Scientist: The target is a DUF47 domain-containing protein, with this sequence: MTKLLIECTQKIIRVLELLPEISKNQDELLSLTSKVSKLESEGDHIFRSELAYLFAQVKDPIELIKWKDLLEDLEDTLDHCEKMADLLRGVVMKYA

The starting minibinder is: SSELIELVKKVLPGIEFQKNAVKRSLKKIAMDDDDDDDDDDDDEEIIEAIKNLPPSVEKDYLISMAKDYLKLKGLFEKAKDILDALAARES

Here is the predicted structure of the unmutated complex.
Amino acid sequence: MTKLLIECTQKIIRVLELLPEISKNQDELLSLTSKVSKLESEGDHIFRSELAYLFAQVKDPIELIKWKDLLEDLEDTLDHCEKMADLLRGVVMKYA
Amino acid sequence: SSELIELVKKVLPGIEFQKNAVKRSLKKIAMDDDDDDDDDDDDEEIIEAIKNLPPSVEKDYLISMAKDYLKLKGLFEKAKDILDALAARES
Repeated sequence: MTKLLIECTQKIIRVLELLPEISKNQDELLSLTSKVSKLESEGDHIFRSELAYLFAQVKDPIELIKWKDLLEDLEDTLDHCEKMADLLRGVVMKYA
Repeated sequence: SSELIELVKKVLPGIEFQKNAVKRSLKKIAMDDDDDDDDDDDDEEIIEAIKNLPPSVEKDYLISMAKDYLKLKGLFEKAKDILDALAARES
């Protein structure tokens, strides 16, 4: 989960670096925002896999709830990444 | 342009939210602390708490999360630098 947050954030940072020359970099900007959306979709699958792993490995139900809440919070942050990418994509399309 | 500055201002809180979410998760698990204080001053306390854990799969996961938190912190600072550079160009 946190590795995907790093990748999404790195792509968003790259978008911000290219914004001053938006018309010159339109194709790269659109590609980066599309990759963020793809990473958010991958995060949904990874969330389910990590949750299943935790249910198999963590035996204390109180600890399991803490780890489950952590994964849910991290999955929610990936949703925020996609919202940021959608905002940036809208600006890129405006200047196309 | 002022449009680009406003766009970065909207994105910056989102990046900070990600950084803070990972930090809160580390505090909940490593320190049993549900405090919403996202002050950078307690980063070393979090890292020390993780180092003091007995060897486990959970400790290895927390070490990895702590490394990722530090990367997000650096990326947030880079986003602030981009905003400052854009503001300087408009002044």

All structures and binding effects discussed here are computed, not measured.

Does the binder's Phe17Asn+Gln18Ala variant lose affinity for the target?

Colleague: No, predicted affinity is about the same. In helix 1, Phe17 lies against target Thr77 and His80, while Gln18 hydrogen-bonds to target Thr9 and touches Cys81. The smaller replacements only graze the surface. New contacts may compensate: binder Ala21 meets target Thr77, and binder Arg24 forms a salt bridge with target Asp73. The starting design remains the baseline.

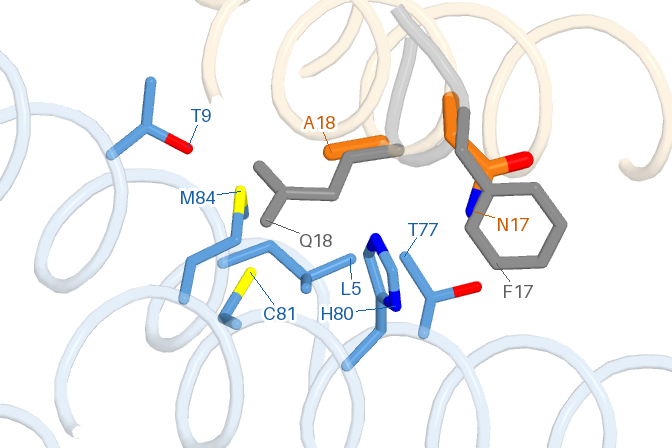
Gln18Ala and Phe17Asn near target Thr9, Thr77, His80 and Cys81, with old side chains gray, new ones orange and target residues blue. Each close-up shows one of several predicted models, with close polar atoms joined by dashes; the discussion ignores those that don't recur across predictions.

Scientist: How would you classify the effect of Leu7Lys+Asn52Ser on binding?

Colleague: Increased, by prediction, so this becomes the baseline. Leu7 in helix 1 contacts target Leu19, Leu87, Leu88 and Val91. Lysine keeps only Val91 and sits near the like-charged target Lys94. Binder Leu4 shifts onto target Val91 and Tyr95, while position 52 in helix 2 has no lasting contact either way. These contacts don't readily explain the gain.

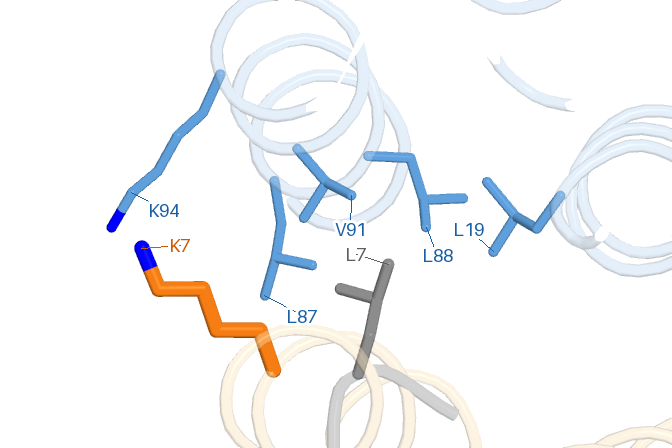
Leu7Lys beside target Leu19, Leu87, Leu88, Val91 and Lys94.

Scientist: Should I expect Lys28Glu+Leu62Phe+Leu72Met to boost binding?

Colleague: No, expect a steep decline, with no reliable bound structure. In the baseline's helix 3, Leu62 rests on target Trp67, and Leu72 on target Ile6 and Thr9. Bulkier or longer side chains may fit poorly, and Glu28 could repel target Asp73, which Lys28 brushes. None is kept.

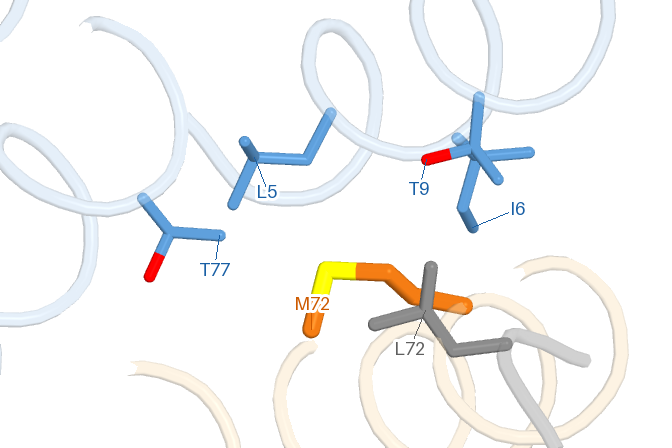
Leu72Met with target Leu5, Ile6, Thr9 and Thr77.

Scientist: Does Leu75Phe+Leu83Tyr make it bind better?

Colleague: No, it is predicted to bind far worse, and its placement is uncertain. Both leucines are in helix 3: Leu75 nestles among target Ile6, Thr9, Gln10 and Ile13, and Leu83 meets target Leu16. An aromatic ring may be too bulky at either site, so both leucines stay.

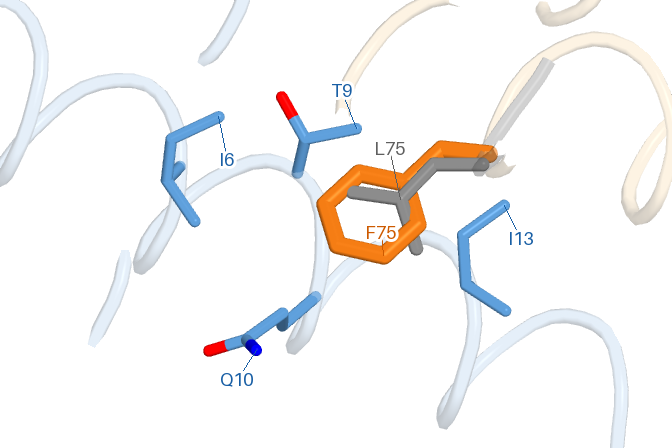
Leu75Phe among target Ile6, Thr9, Gln10 and Ile13.

Scientist: Does the Asp68Leu+Arg89Gln candidate lose affinity?

Colleague: Yes, the predicted loss is large, and no convincing complex emerges. Asp68 in helix 3 hydrogen-bonds to target Thr2 and forms a salt bridge with target Lys3. Leucine's side chain can do neither, a plausible cause, though binder Arg89's contact with target Pro20 may also matter. The baseline stands.

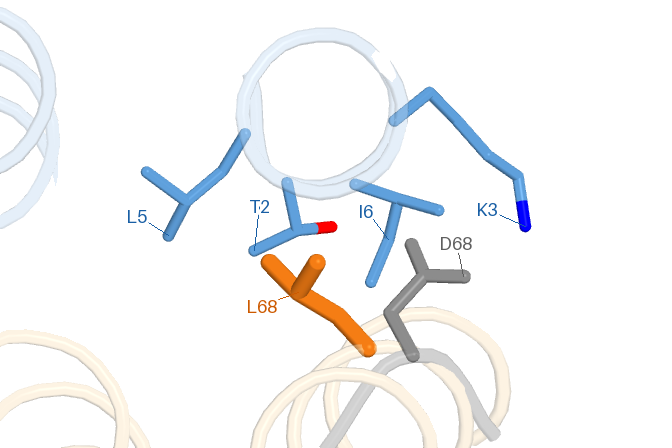
Asp68Leu, overlaid on the earlier design's pose, near target Thr2, Lys3 and Ile6.

Scientist: With Phe17Met+Ile29Val+Leu72Asn, is binding increased, decreased or unchanged?

Colleague: Greatly decreased in the prediction, with no dependable pose, so the candidate is dropped. Ile29 in helix 1 reaches target Lys66, Trp67 and Leu70, and valine is shorter. Asn72 puts a polar group where leucine meets target Ile6, and Met17 removes the ring beside target His80. Any of these could contribute.

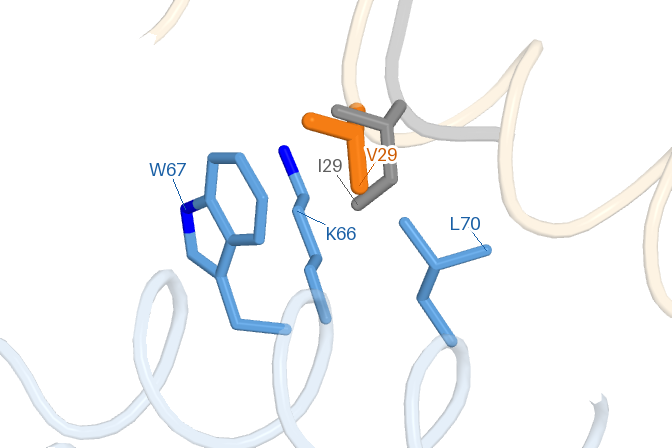
Ile29Val beside target Lys66, Trp67 and Leu70.

Scientist: Is a boost likely from Ser25Ala+Ser64Phe?

Colleague: No, expect a large drop. Ser25 in helix 1 touches target Leu70, and Ser64 in helix 3 skims target Lys3. A large ring may not fit beside that lysine, but the candidate has no trustworthy bound structure to confirm it. Both serines stay.

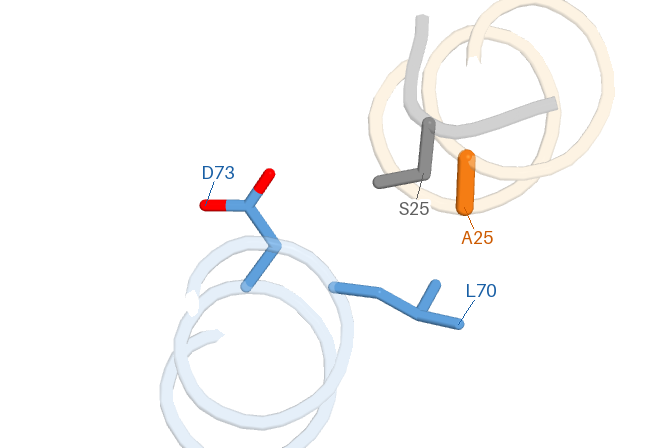
Ser25Ala near target Leu70 and Asp73.

Scientist: Does Val22Ala+Asp32Glu+Ala79Leu improve binding?

Colleague: No, computed binding is far worse, with the pose unresolved. In the baseline, Val22 touches target Thr2, loop residue Asp32 pairs with target Lys66, and Ala79 sits against target Ile13. Glutamate keeps the charge, so a gap at 22 or crowding at 79 seems a likelier cause. The baseline is unchanged.

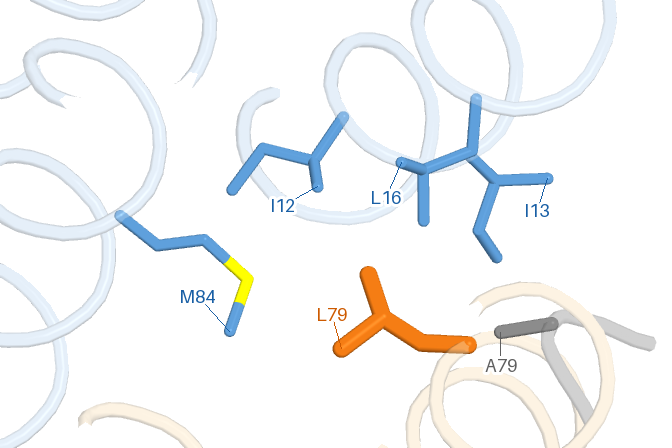
Ala79Leu with target Ile12, Ile13, Leu16 and Met84.

Scientist: Does Leu4Tyr+Phe17Gln cost any affinity?

Colleague: No, predicted affinity is roughly preserved. Tyr4 in helix 1 keeps the contacts with target Val91 and Tyr95 and adds Leu19, while Gln17 leaves target Thr77 and hardly reaches His80. The effects may cancel, or both may be small. Neither mutation is carried forward.

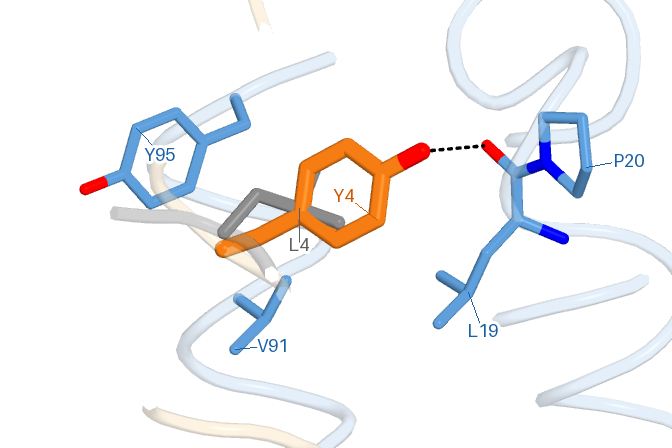
Leu4Tyr near target Leu19, Pro20, Val91 and Tyr95.

Scientist: How would you classify Gln18Glu+Glu58Gly?

Colleague: Predicted binding is increased, making this the baseline. Glu18 keeps the contact with target Leu5 and the hydrogen bond to Thr9, trading a bond to target Thr77's backbone for packing against Thr77 and Cys81. Gly58 in helix 3 largely gives up target Trp67. Elsewhere, binder Val11 reaches target Ile12 and binder Ser64 hydrogen-bonds to target Lys3. The helices may settle better, but neither mutation alone earns the credit.

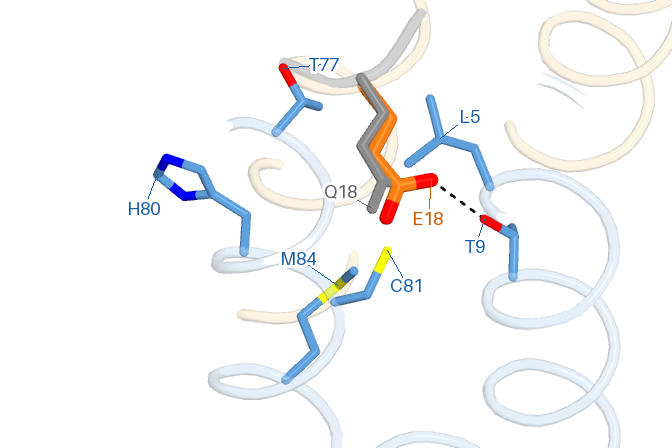
Gln18Glu among target Leu5, Thr9, Thr77 and Cys81.

Scientist: Should I expect Gly58Glu+Leu72Val to strengthen binding?

Colleague: No, expect a sharp decline and no well-defined complex. Glu58 is present in earlier baselines, so suspicion falls on Val72, which may be too short to fill leucine's place against target Ile6 and Thr9. The baseline holds.

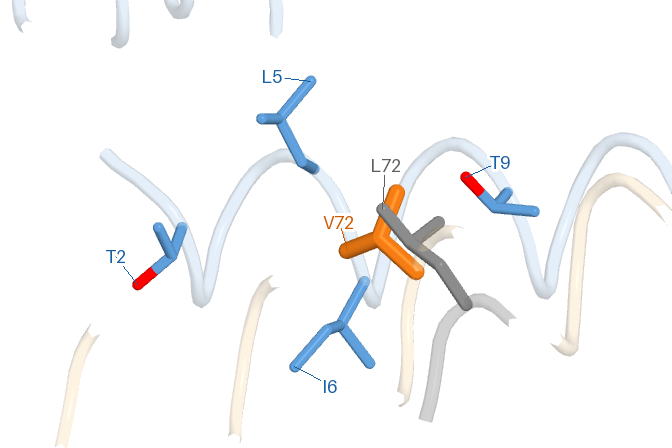
Leu72Val beside target Thr2, Leu5, Ile6 and Thr9.

Scientist: Does Glu3Lys+Leu86Phe bind any better?

Colleague: No, it is predicted to bind much worse and cannot be placed reliably. Glu3 in helix 1 forms a salt bridge with target Lys94 and hydrogen-bonds to Tyr95, so reversing its charge probably brings repulsion. Phe86 might also crowd target Pro20, where binder Leu86 rests. Both mutations are discarded.

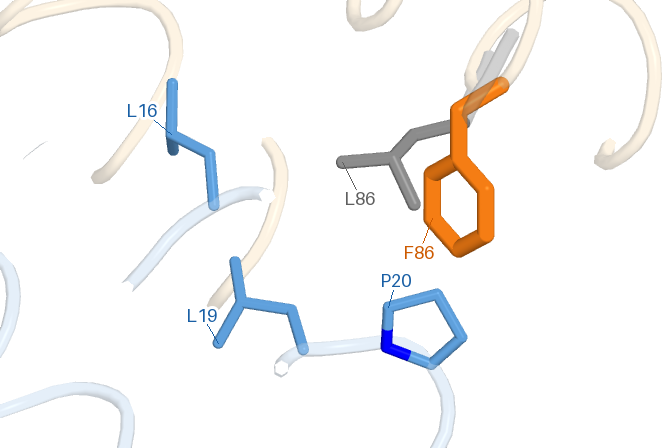
Leu86Phe, overlaid on the earlier design's pose, near target Leu16, Leu19 and Pro20.

Scientist: Does the Val57Asn+Arg89Tyr candidate lose affinity?

Colleague: Yes, predicted affinity falls, and the baseline stays. At opposite ends of helix 3, Asn57 retains little of valine's contact with target Tyr53, and Tyr89 loses arginine's contact with target Pro20. Either loss could account for it.

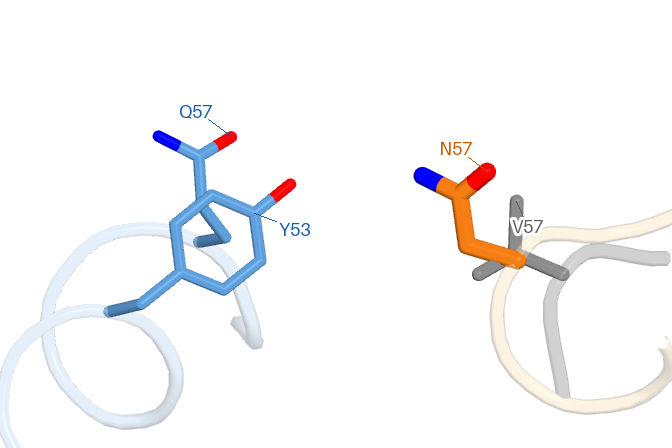
Val57Asn beside target Tyr53 and Gln57.

Scientist: Is binding increased, decreased or unchanged by Leu4Thr+Phe17Asn?

Colleague: Strongly decreased, as modelled, so neither is kept. Thr4 holds target Val91 but loses Tyr95, binder Glu3 loses its bonds to target Lys94 and Tyr95, and Asn17 makes no stable contact. Asn17 is tolerated alongside Ala18 in the starting design, which suggests that the small, polar Thr4 loosens this end of helix 1.

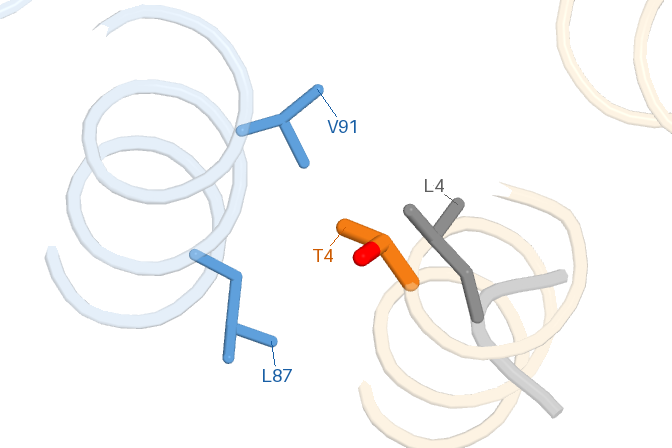
Leu4Thr, with the old binder overlaid on the new pose, near target Leu87 and Val91.

Scientist: Should I expect a boost from Glu18Gln+Asp40Gly+Leu83Ile?

Colleague: Yes, a boost is predicted, and all three enter the baseline. Gln18's amide again hydrogen-bonds to the backbone of target Thr77, though the bond to Thr9 goes. Loop position 40 has no lasting target contact, and Ile83 meets target Leu16 just as leucine does. Since swaps in both directions at 18 accompany gains, the contacts don't identify a cause.

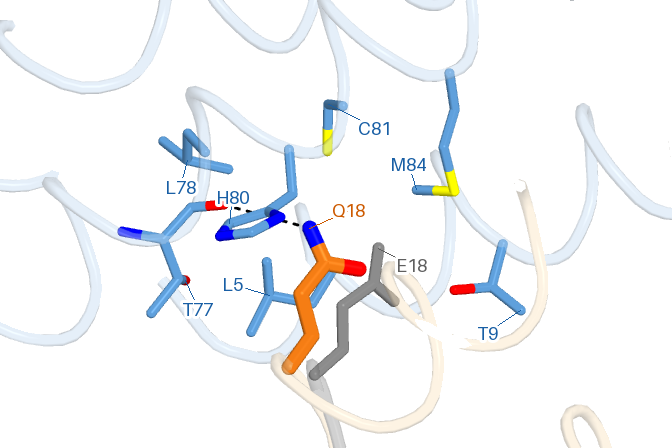
Glu18Gln among target Leu5, Thr9, Thr77 and Cys81.

Scientist: Does Leu4Ile+Val11Ala make it bind better?

Colleague: No, predicted binding is far worse. Ile4 still meets target Val91 and Tyr95. But Val11 in helix 1 fits against target Ile12, Met84 and Leu88, whereas alanine only brushes Met84. Emptying that hydrophobic patch is the likelier cause. The baseline is retained.

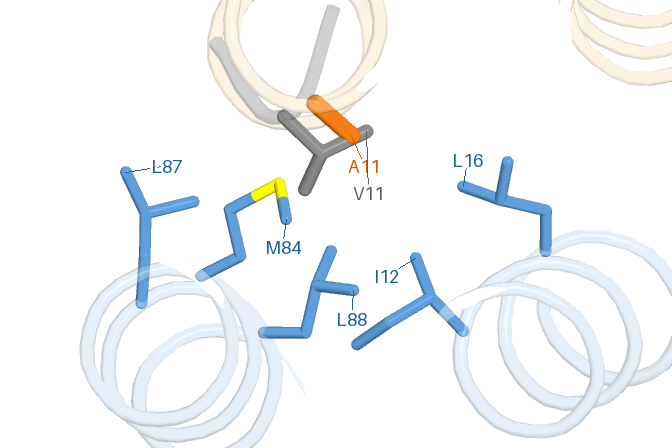
Val11Ala near target Ile12, Leu16, Met84 and Leu88.

Scientist: Does Lys10Tyr+Lys28His+Asp68Tyr lose affinity?

Colleague: Yes, a great deal by prediction, so it is set aside. Tyr10 keeps the contact with target Leu87, and position 28 stays marginal. Tyr68 spreads over target Thr2, Leu5, Ile6, Leu74 and Thr77 but loses aspartate's hydrogen bond and salt bridge. Binder Val11 and Ile15 also lose target Ile12 and Thr9, respectively, suggesting that the ring disturbs the wider fit.

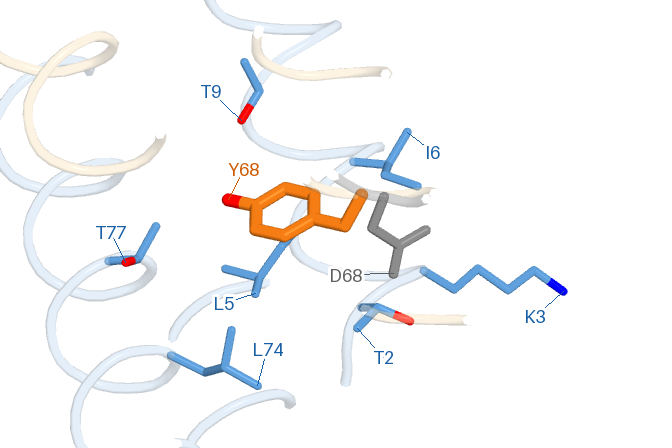
Asp68Tyr with target Thr2, Lys3, Leu5, Ile6, Leu74 and Thr77.

Scientist: Which design is best overall?

Colleague: The one carrying Leu7Lys+Asp40Gly+Asn52Ser+Glu58Gly+Leu83Ile. It is predicted to bind far better than the start, with a confidently modelled interface: SSELIEKVKKVLPGIEFQKNAVKRSLKKIAMDDDDDDDDGDDDEEIIEAIKSLPPSVGKDYLISMAKDYLKLKGLFEKAKDIIDALAARES

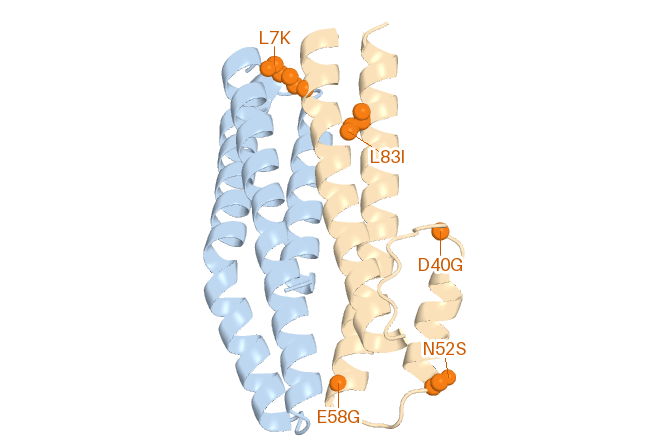
The final complex, with the target pale blue, the binder pale orange and side chains that differ from the start as orange spheres.

Scientist: So what does this target want from a binder?

Colleague: The predictions favor closely fitted hydrophobic side chains along helices 1 and 3. These include binder Val11 against target Ile12, Met84 and Leu88, a sizeable residue at binder position 4 against target Val91 and Tyr95, and binder Leu72 and Leu75 along the target helix from Leu5 to Ile13. Binder Ile29, Tyr61 and Leu62 gather around target Trp67.

They also favor acidic residues at binder positions 3 and 68, facing target Lys94 and Lys3. Binder positions 17 and 18 look more forgiving, and 7 accepts lysine.

Because mutations come in groups, individual blame remains an inference. Still, the predictions argue against removing those acidic anchors, shrinking binder positions 4 or 11, replacing Leu72, or putting aromatic rings at binder positions 62, 64, 75, 83 or 86.